The target is an HTH domain-containing protein from Chitinophagaceae.

Target sequence: MTRESFSRIERIDRLIRIKGTGTASELAEKLGISRRSVYNLLNEMKEKGAPIKFDQFRGSYYYDEEGYFKVSFYFKRIENYENKKLINY

Starting minibinder: EEEEEEEEEETEEDKEENKIIRYMINKLNEIEDILDKILAILVNLKAEKEQEVKEKGSKEAEEQVKILKEMISIVKQMLKILDKIIAILFNKLQ

Predicted starting complex, target first:
């Protein structure tokens, strides 16, 4: 996940919570990205458990359950690869 | 026992169904990509003909602008329809 995707997901989350995304084409325009990128991001969020649905009457994506999507950036410390090889050896 | 088998079968069935739905969505996205390219071509052609109208006052170019506006409207409507179809498929993902 790129830094741009991280930022875009946060923007999408906010818009979904207020039911202000519009259609995928309208959301793409709001974000300044391609429609395909919007679908990829929505799909990625849904695969990570976000209960995203589209409301045909309101014309917007929304969360079917109360909640929020948060993308976290974390650091995992890994032992020196060379040291790991020696230990397993 | 049969309950555990049904749960596992339902999970695998859900994954297979999702795979088909995602394939359908991907194909519809490919169609949208093509329509986006067509739309860009039409918009550029319209801009060229609008400039011709400005420079020459050509009645033929004026008529061509009208036709191009109609074609652009149709392509935009097709994209709206595809957005709705994809949203329906997206709602079916489990």
């Amino acid at each position: 996940m790129t830094r741009e995707s991280f930022s875009r997901i946060e923007r999408i989350d906010r818009l979904i919570r207020i039911k202000g995304t519009g259609t995928a084409s309208e959301l793409a325009e709001k974000l300044g990205i391609s429609r395909r990128s919007v679908y990829n991001l929505l799909n990625e969020m849904k695969e990570k458990g976000a209960p995203i649905k589209f409301d045909q009457f309101r014309g917007s994506y929304y969360y079917d359950e109360e909640g929020y999507f948060k993308v976290s950036f974390y650091f995992k410390r890994i032992e020196n690869y060379e040291n790991k090889k020696l230990i397993n050896y | 026992e049969e309950e555990e088998e049904e749960e596992e079968e339902e999970t695998e069935e859900d994954k297979e169904e999702n795979k088909i739905i995602r394939y359908m969505i991907n194909k519809l996205n490919e169609i949208e990509d093509i329509l986006d390219k067509i739309l860009a071509i039409l918009v550029n052609l319209k801009a060229e003909k609008e400039q011709e109208v400005k420079e020459k006052g050509s009645k033929e170019a004026e008529e061509q602008v009208k036709i191009l506006k109609e074609m652009i409207s149709i392509v935009k409507q097709m994209l709206k329809i595809l957005d709705k179809i994809i949203a329906i498929l997206f709602n079916k993902l489990q």

Every structure and every statement about binding here comes from computation rather than experiment.

The first design, with the binder mutation E32Q, is expected to be a stronger binder. In the binder's first helix, glutamine lies against target R35 just as glutamate did, while binder K84 gains a hydrogen bond involving the backbone with target Q56. These contacts do not clearly explain why removing a charge helps. The design becomes the parent sequence.

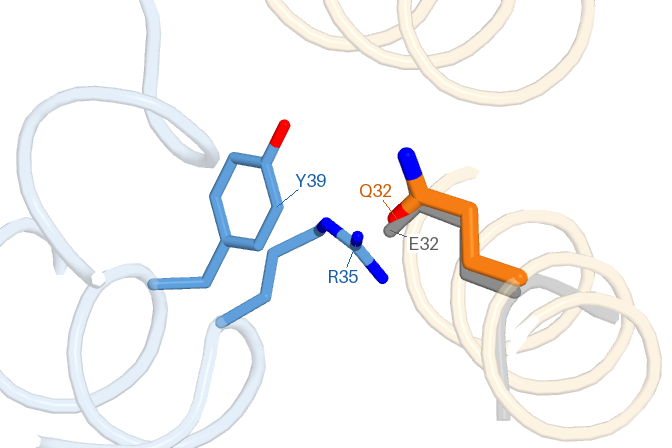
E32Q beside target R35 and Y39, with the old side chain in gray, the new one in orange and target residues in blue. In every panel, a dashed line is a polar contact in that particular model; the text counts only contacts that most of the models share.

D83P, in the second helix, is predicted to destabilize the complex severely. The aspartate hydrogen-bonds to target T23, S25 and Y39, reaches the backbone of S25 and forms a salt bridge with R35. Proline keeps no steady contact with any of them. It lacks a polar side chain and may also distort the helix, either of which could account for the loss. The parent sequence stays.

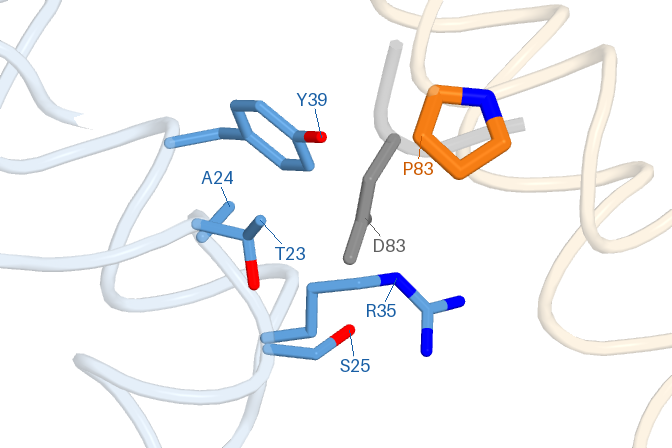
D83P with target T23, A24, S25, R35 and Y39.

With N26E+K84I, the design is expected to be a stronger binder. Binder N26 only grazes target R36, whereas glutamate forms a salt bridge with it. At binder position 84, isoleucine gives up the hydrogen bond to target Q56 and rests on target F54, a suitable partner for a nonpolar side chain. Binder D33 also settles against target R36, and binder I88 against target Q56. Either mutation could be responsible, and both enter the parent sequence.

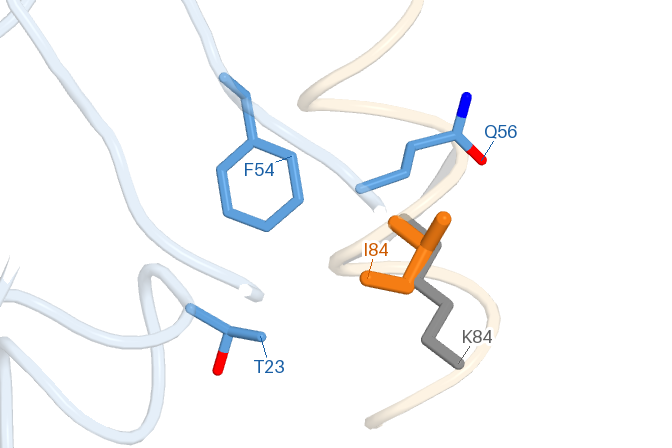
K84I with target T23, F54 and Q56.

E4H+I25M+N29K is predicted to stabilize the complex. Binder positions 4 and 25 have no lasting contact with the target before or after. N29 lies against target Y39, and the longer lysine spans both Y39 and R36, while binder D83 gains contact with target S25 and binder D33 loses its close fit against R36. The lysine's reach is a plausible cause, but it is not tested alone. All three mutations are carried forward.

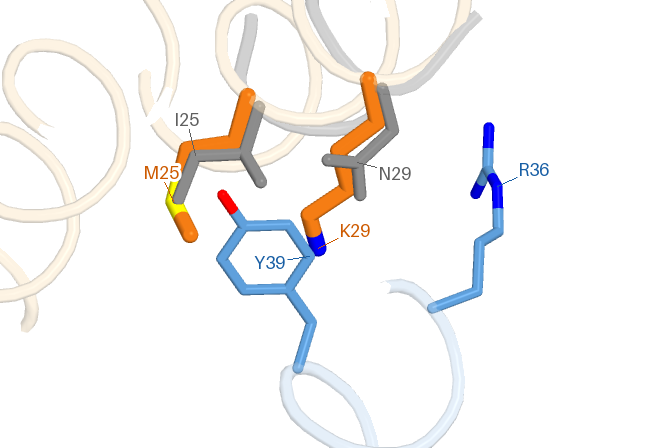
N29K and I25M with target R36 and Y39.

E1S leaves predicted binding essentially unchanged. Neither glutamate nor serine at the binder's N-terminus engages the target, and the mutation is not kept.

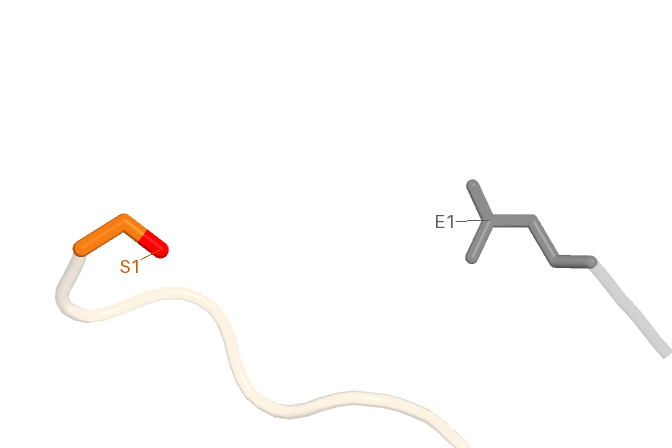
E1S, with the old binder laid onto the new pose and no target residue close enough to draw.

The design L79D+D83N+F90Y is expected to be a much weaker binder. It has no reliably modelled placement, so its new contacts cannot be read. In the parent sequence, binder L79 brushes target R35, D83 holds its hydrogen-bond network, and F90 sits among target L42, K46, I52 and Y61. Neutralizing D83 or adding a hydroxyl in that largely nonpolar site could each be costly, but the effects cannot be separated. None of the mutations is kept.

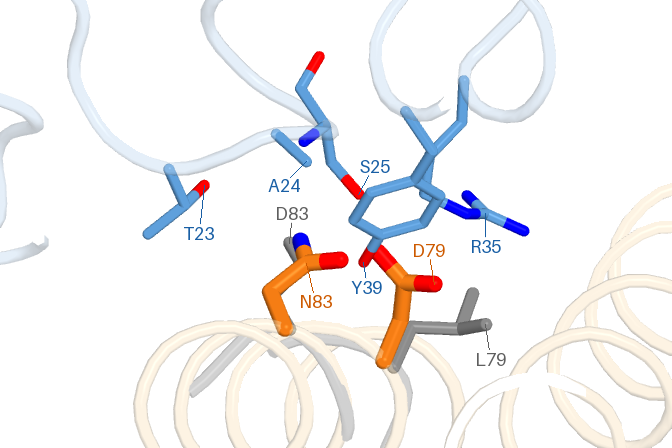
D83N and L79D, laid onto the earlier design's pose, with target T23, A24, S25, R35 and Y39.

Q32E, which restores the starting residue, is predicted to leave the complex about as stable. Binder Q32 at this stage hydrogen-bonds to target R35; glutamate substitutes a salt bridge and adds a hydrogen bond to target Y39. Both residues seem to suit this spot, so glutamine's earlier advantage may depend on the surrounding sequence. The parent sequence retains Q32.

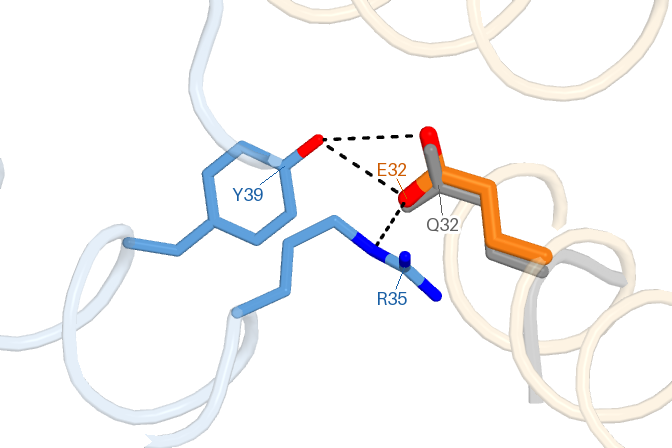
Q32E with target R35 and Y39.

For E2S+R22K, expected binding is about the same. Binder position 2 is off the interface with either residue. Lysine loses the hydrogen bond from binder R22 to target N43, while new ones join binder Q32 to target Y39 and the backbone of binder F90 to target K46. The N43 bond appears dispensable or readily offset. Neither mutation is adopted.

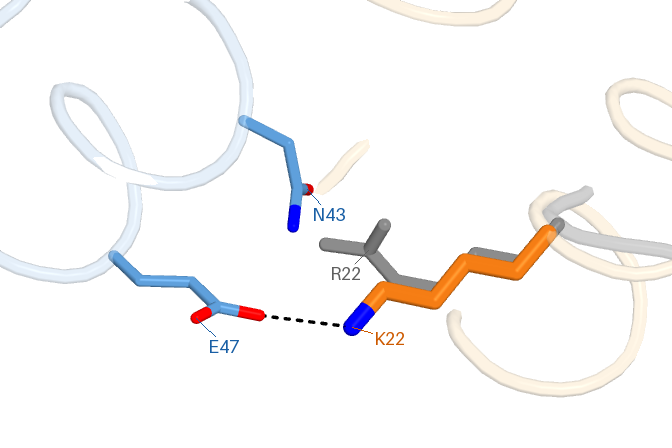
R22K with target N43 and E47.

I88A makes no appreciable difference to the predicted complex. Binder I88 leans on target Q56, and alanine is too short to maintain the contact. This pairing of a nonpolar side chain with a polar loop residue probably contributes little. The parent sequence is unchanged.

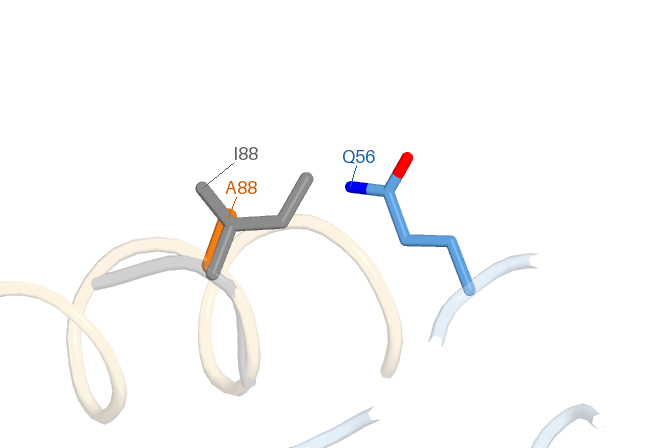
I88A with target Q56.

A87G is expected to bind about as well as the parent sequence. The methyl group of binder A87 fits against target F54 and Y61, which glycine hardly reaches, and binder K29 and D83 loosen against target R36 and S25, respectively. The contacts do not explain why these losses are tolerated. Alanine stays.

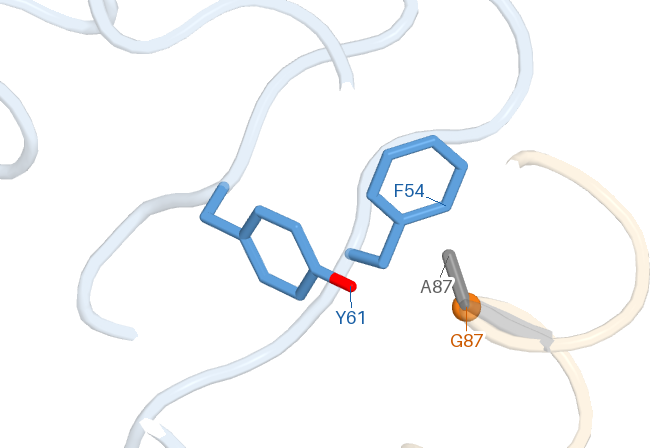
A87G with target F54 and Y61.

D36Y is predicted to destabilize the complex greatly. Binder D36 forms a salt bridge with target R35, whereas tyrosine lies along that arginine and hydrogen-bonds to target S25. The new contacts evidently do not compensate, suggesting that this position needs negative charge, a compact side chain or both. The mutation is discarded.

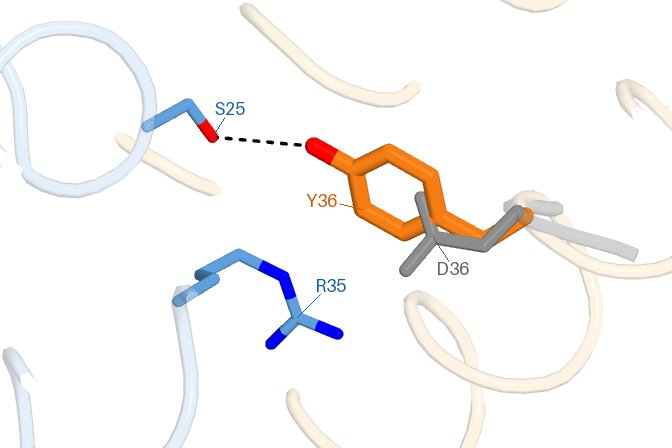
D36Y with target S25 and R35.

With E3S+I88A, predicted stability holds roughly level. Binder position 3 stays clear of the target. Alanine at 88 again gives up most of the contact with target Q56, which binder I84 now picks up. This supports a minor role for I88, and the parent sequence stands.

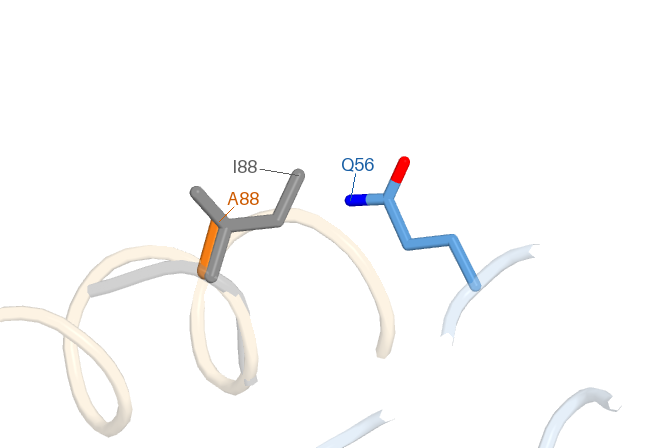
I88A beside target Q56.

K27A+E30V is expected to be neither a stronger nor a weaker binder. Binder position 27 makes no steady contact, and position 30 only skims target R36 as either glutamate or valine. An acid close to an arginine apparently adds little when the two do not pair. These mutations are not carried forward.

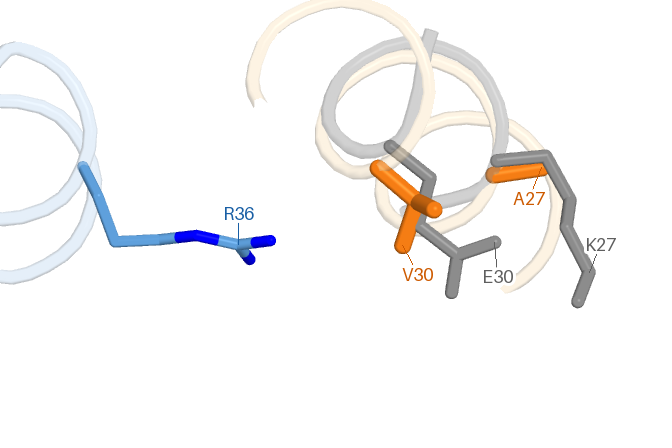
E30V and K27A with target R36.

The combination E17R+R22K+A87G also has little predicted effect. Binder position 17 is off the interface despite the charge reversal, K22 again lacks the bond to target N43, and G87 draws away from target F54 and Y61. Target K46 trades its close contact with binder L93 for hydrogen bonds to the backbone of binder F90 and L93, which may offset some of the loss. The parent sequence remains.

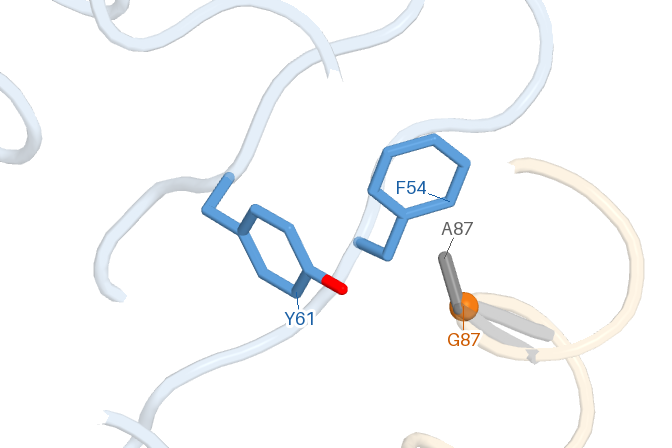
A87G beside target F54 and Y61.

R22H+L79Y+D83Q is expected to be a far weaker binder, and no dependable pose emerges. The mutations replace the binder's partner for target N43, put a ring near target R35, and swap D83 for a longer, neutral side chain. Because R22K is tolerated, losing the N43 bond is unlikely to be the whole explanation. Disruption around D83 is plausible but not isolated, and the design is set aside.

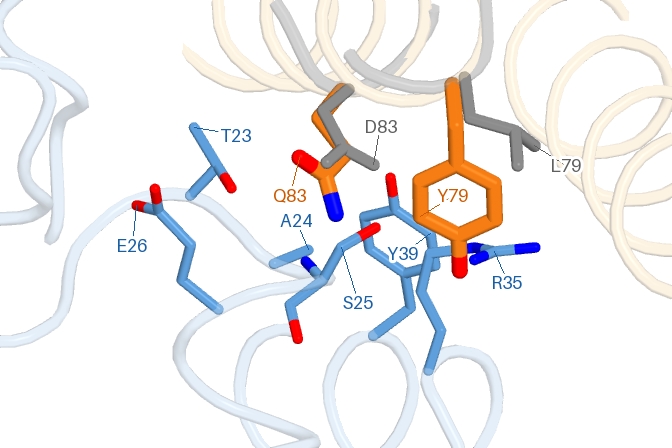
D83Q and L79Y, laid onto the earlier design's pose, with target T23, A24, S25, E26, R35 and Y39.

A large destabilization of the complex is predicted for E26N+D83A+A87G. Binder N26 loses the salt bridge to target R36, A83 merely rests on target T23 without the hydrogen bonds, and G87 recedes from target F54 and Y61. A new salt bridge from binder D33 to target R35 does not rescue the design. A87G is neutral alone and the starting design carries N26, so D83A is the likeliest cause, although the three may act together. The parent sequence is kept.

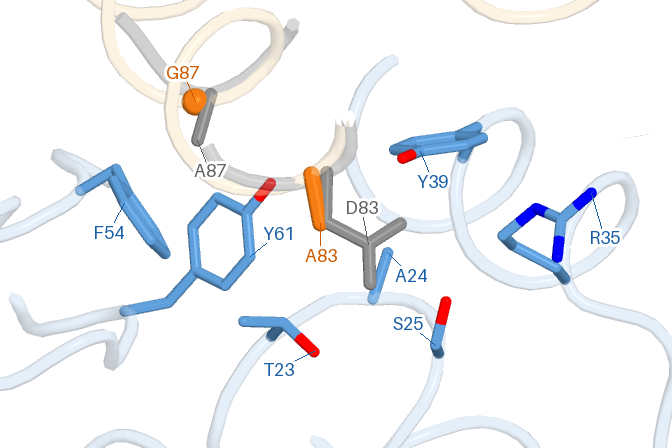
D83A and A87G with target T23, A24, S25, R35, Y39, F54 and Y61.

E6P leaves expected binding much as it is. Proline can disturb a helix, but binder position 6 lies near the start of the chain and contacts the target with neither residue. It is not adopted.

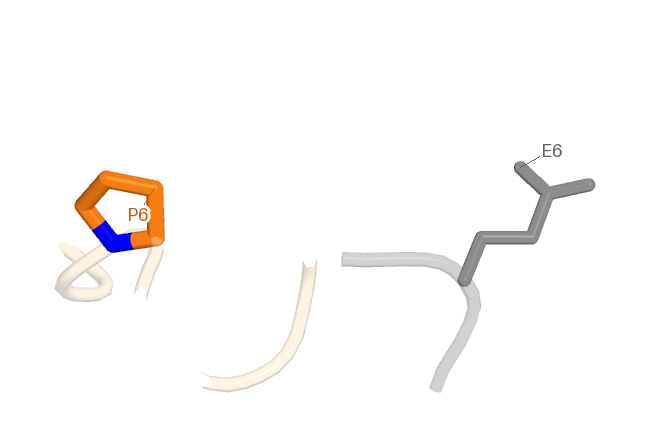
E6P, with the old binder laid onto the new pose and no target residue near enough to draw.

The best design overall carries E4H+I25M+N26E+N29K+E32Q+K84I. It is expected to be a much stronger binder than the starting design, and its interface is modelled with confidence.

Best design: EEEHEEEEEETEEDKEENKIIRYMMEKLKEIQDILDKILAILVNLKAEKEQEVKEKGSKEAEEQVKILKEMISIVKQMLKILDIIIAILFNKLQ

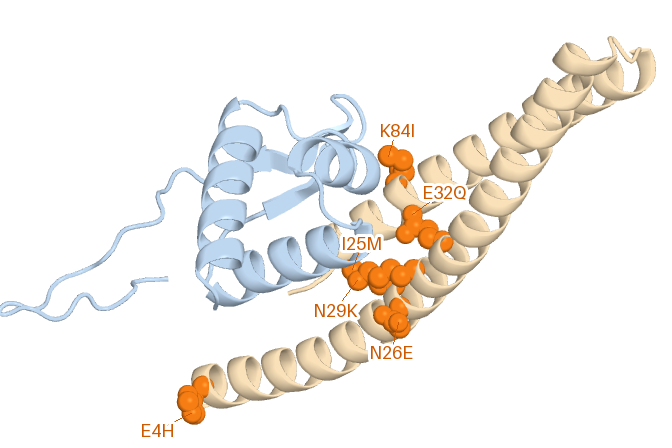
The whole final complex, with the target in pale blue, the binder in pale orange and side chains that differ from the start as orange spheres.

The predictions favor a binder that meets the target's arginines with acids: D36 opposite target R35, and E26 and D33 opposite target R36. They also favor aspartate at binder position 83, hydrogen-bonded to target T23, S25 and Y39. Every design that replaces it fares far worse, though only proline is tested alone. Binder position 32 accepts glutamine or glutamate, and K29, introduced with other mutations, supplies a long side chain across target R36 and Y39.

On the second helix, the favored design presents nonpolar side chains: I84 and A87 toward target F54, I86 toward target Y39, and F90 among target L42, K46, I52 and Y61. Binder N91 adds hydrogen bonds involving the backbone at target K53 and F54. The individual contributions of I84, I86, F90 and N91 remain untested. The substitutions tried near the binder's N-terminus and at 17, 22, 27, 30, 87 and 88 bring no clear predicted gain or loss in designs that keep D83. The changes to avoid are replacing D83 and trading the D36 salt bridge for a bulky aromatic residue.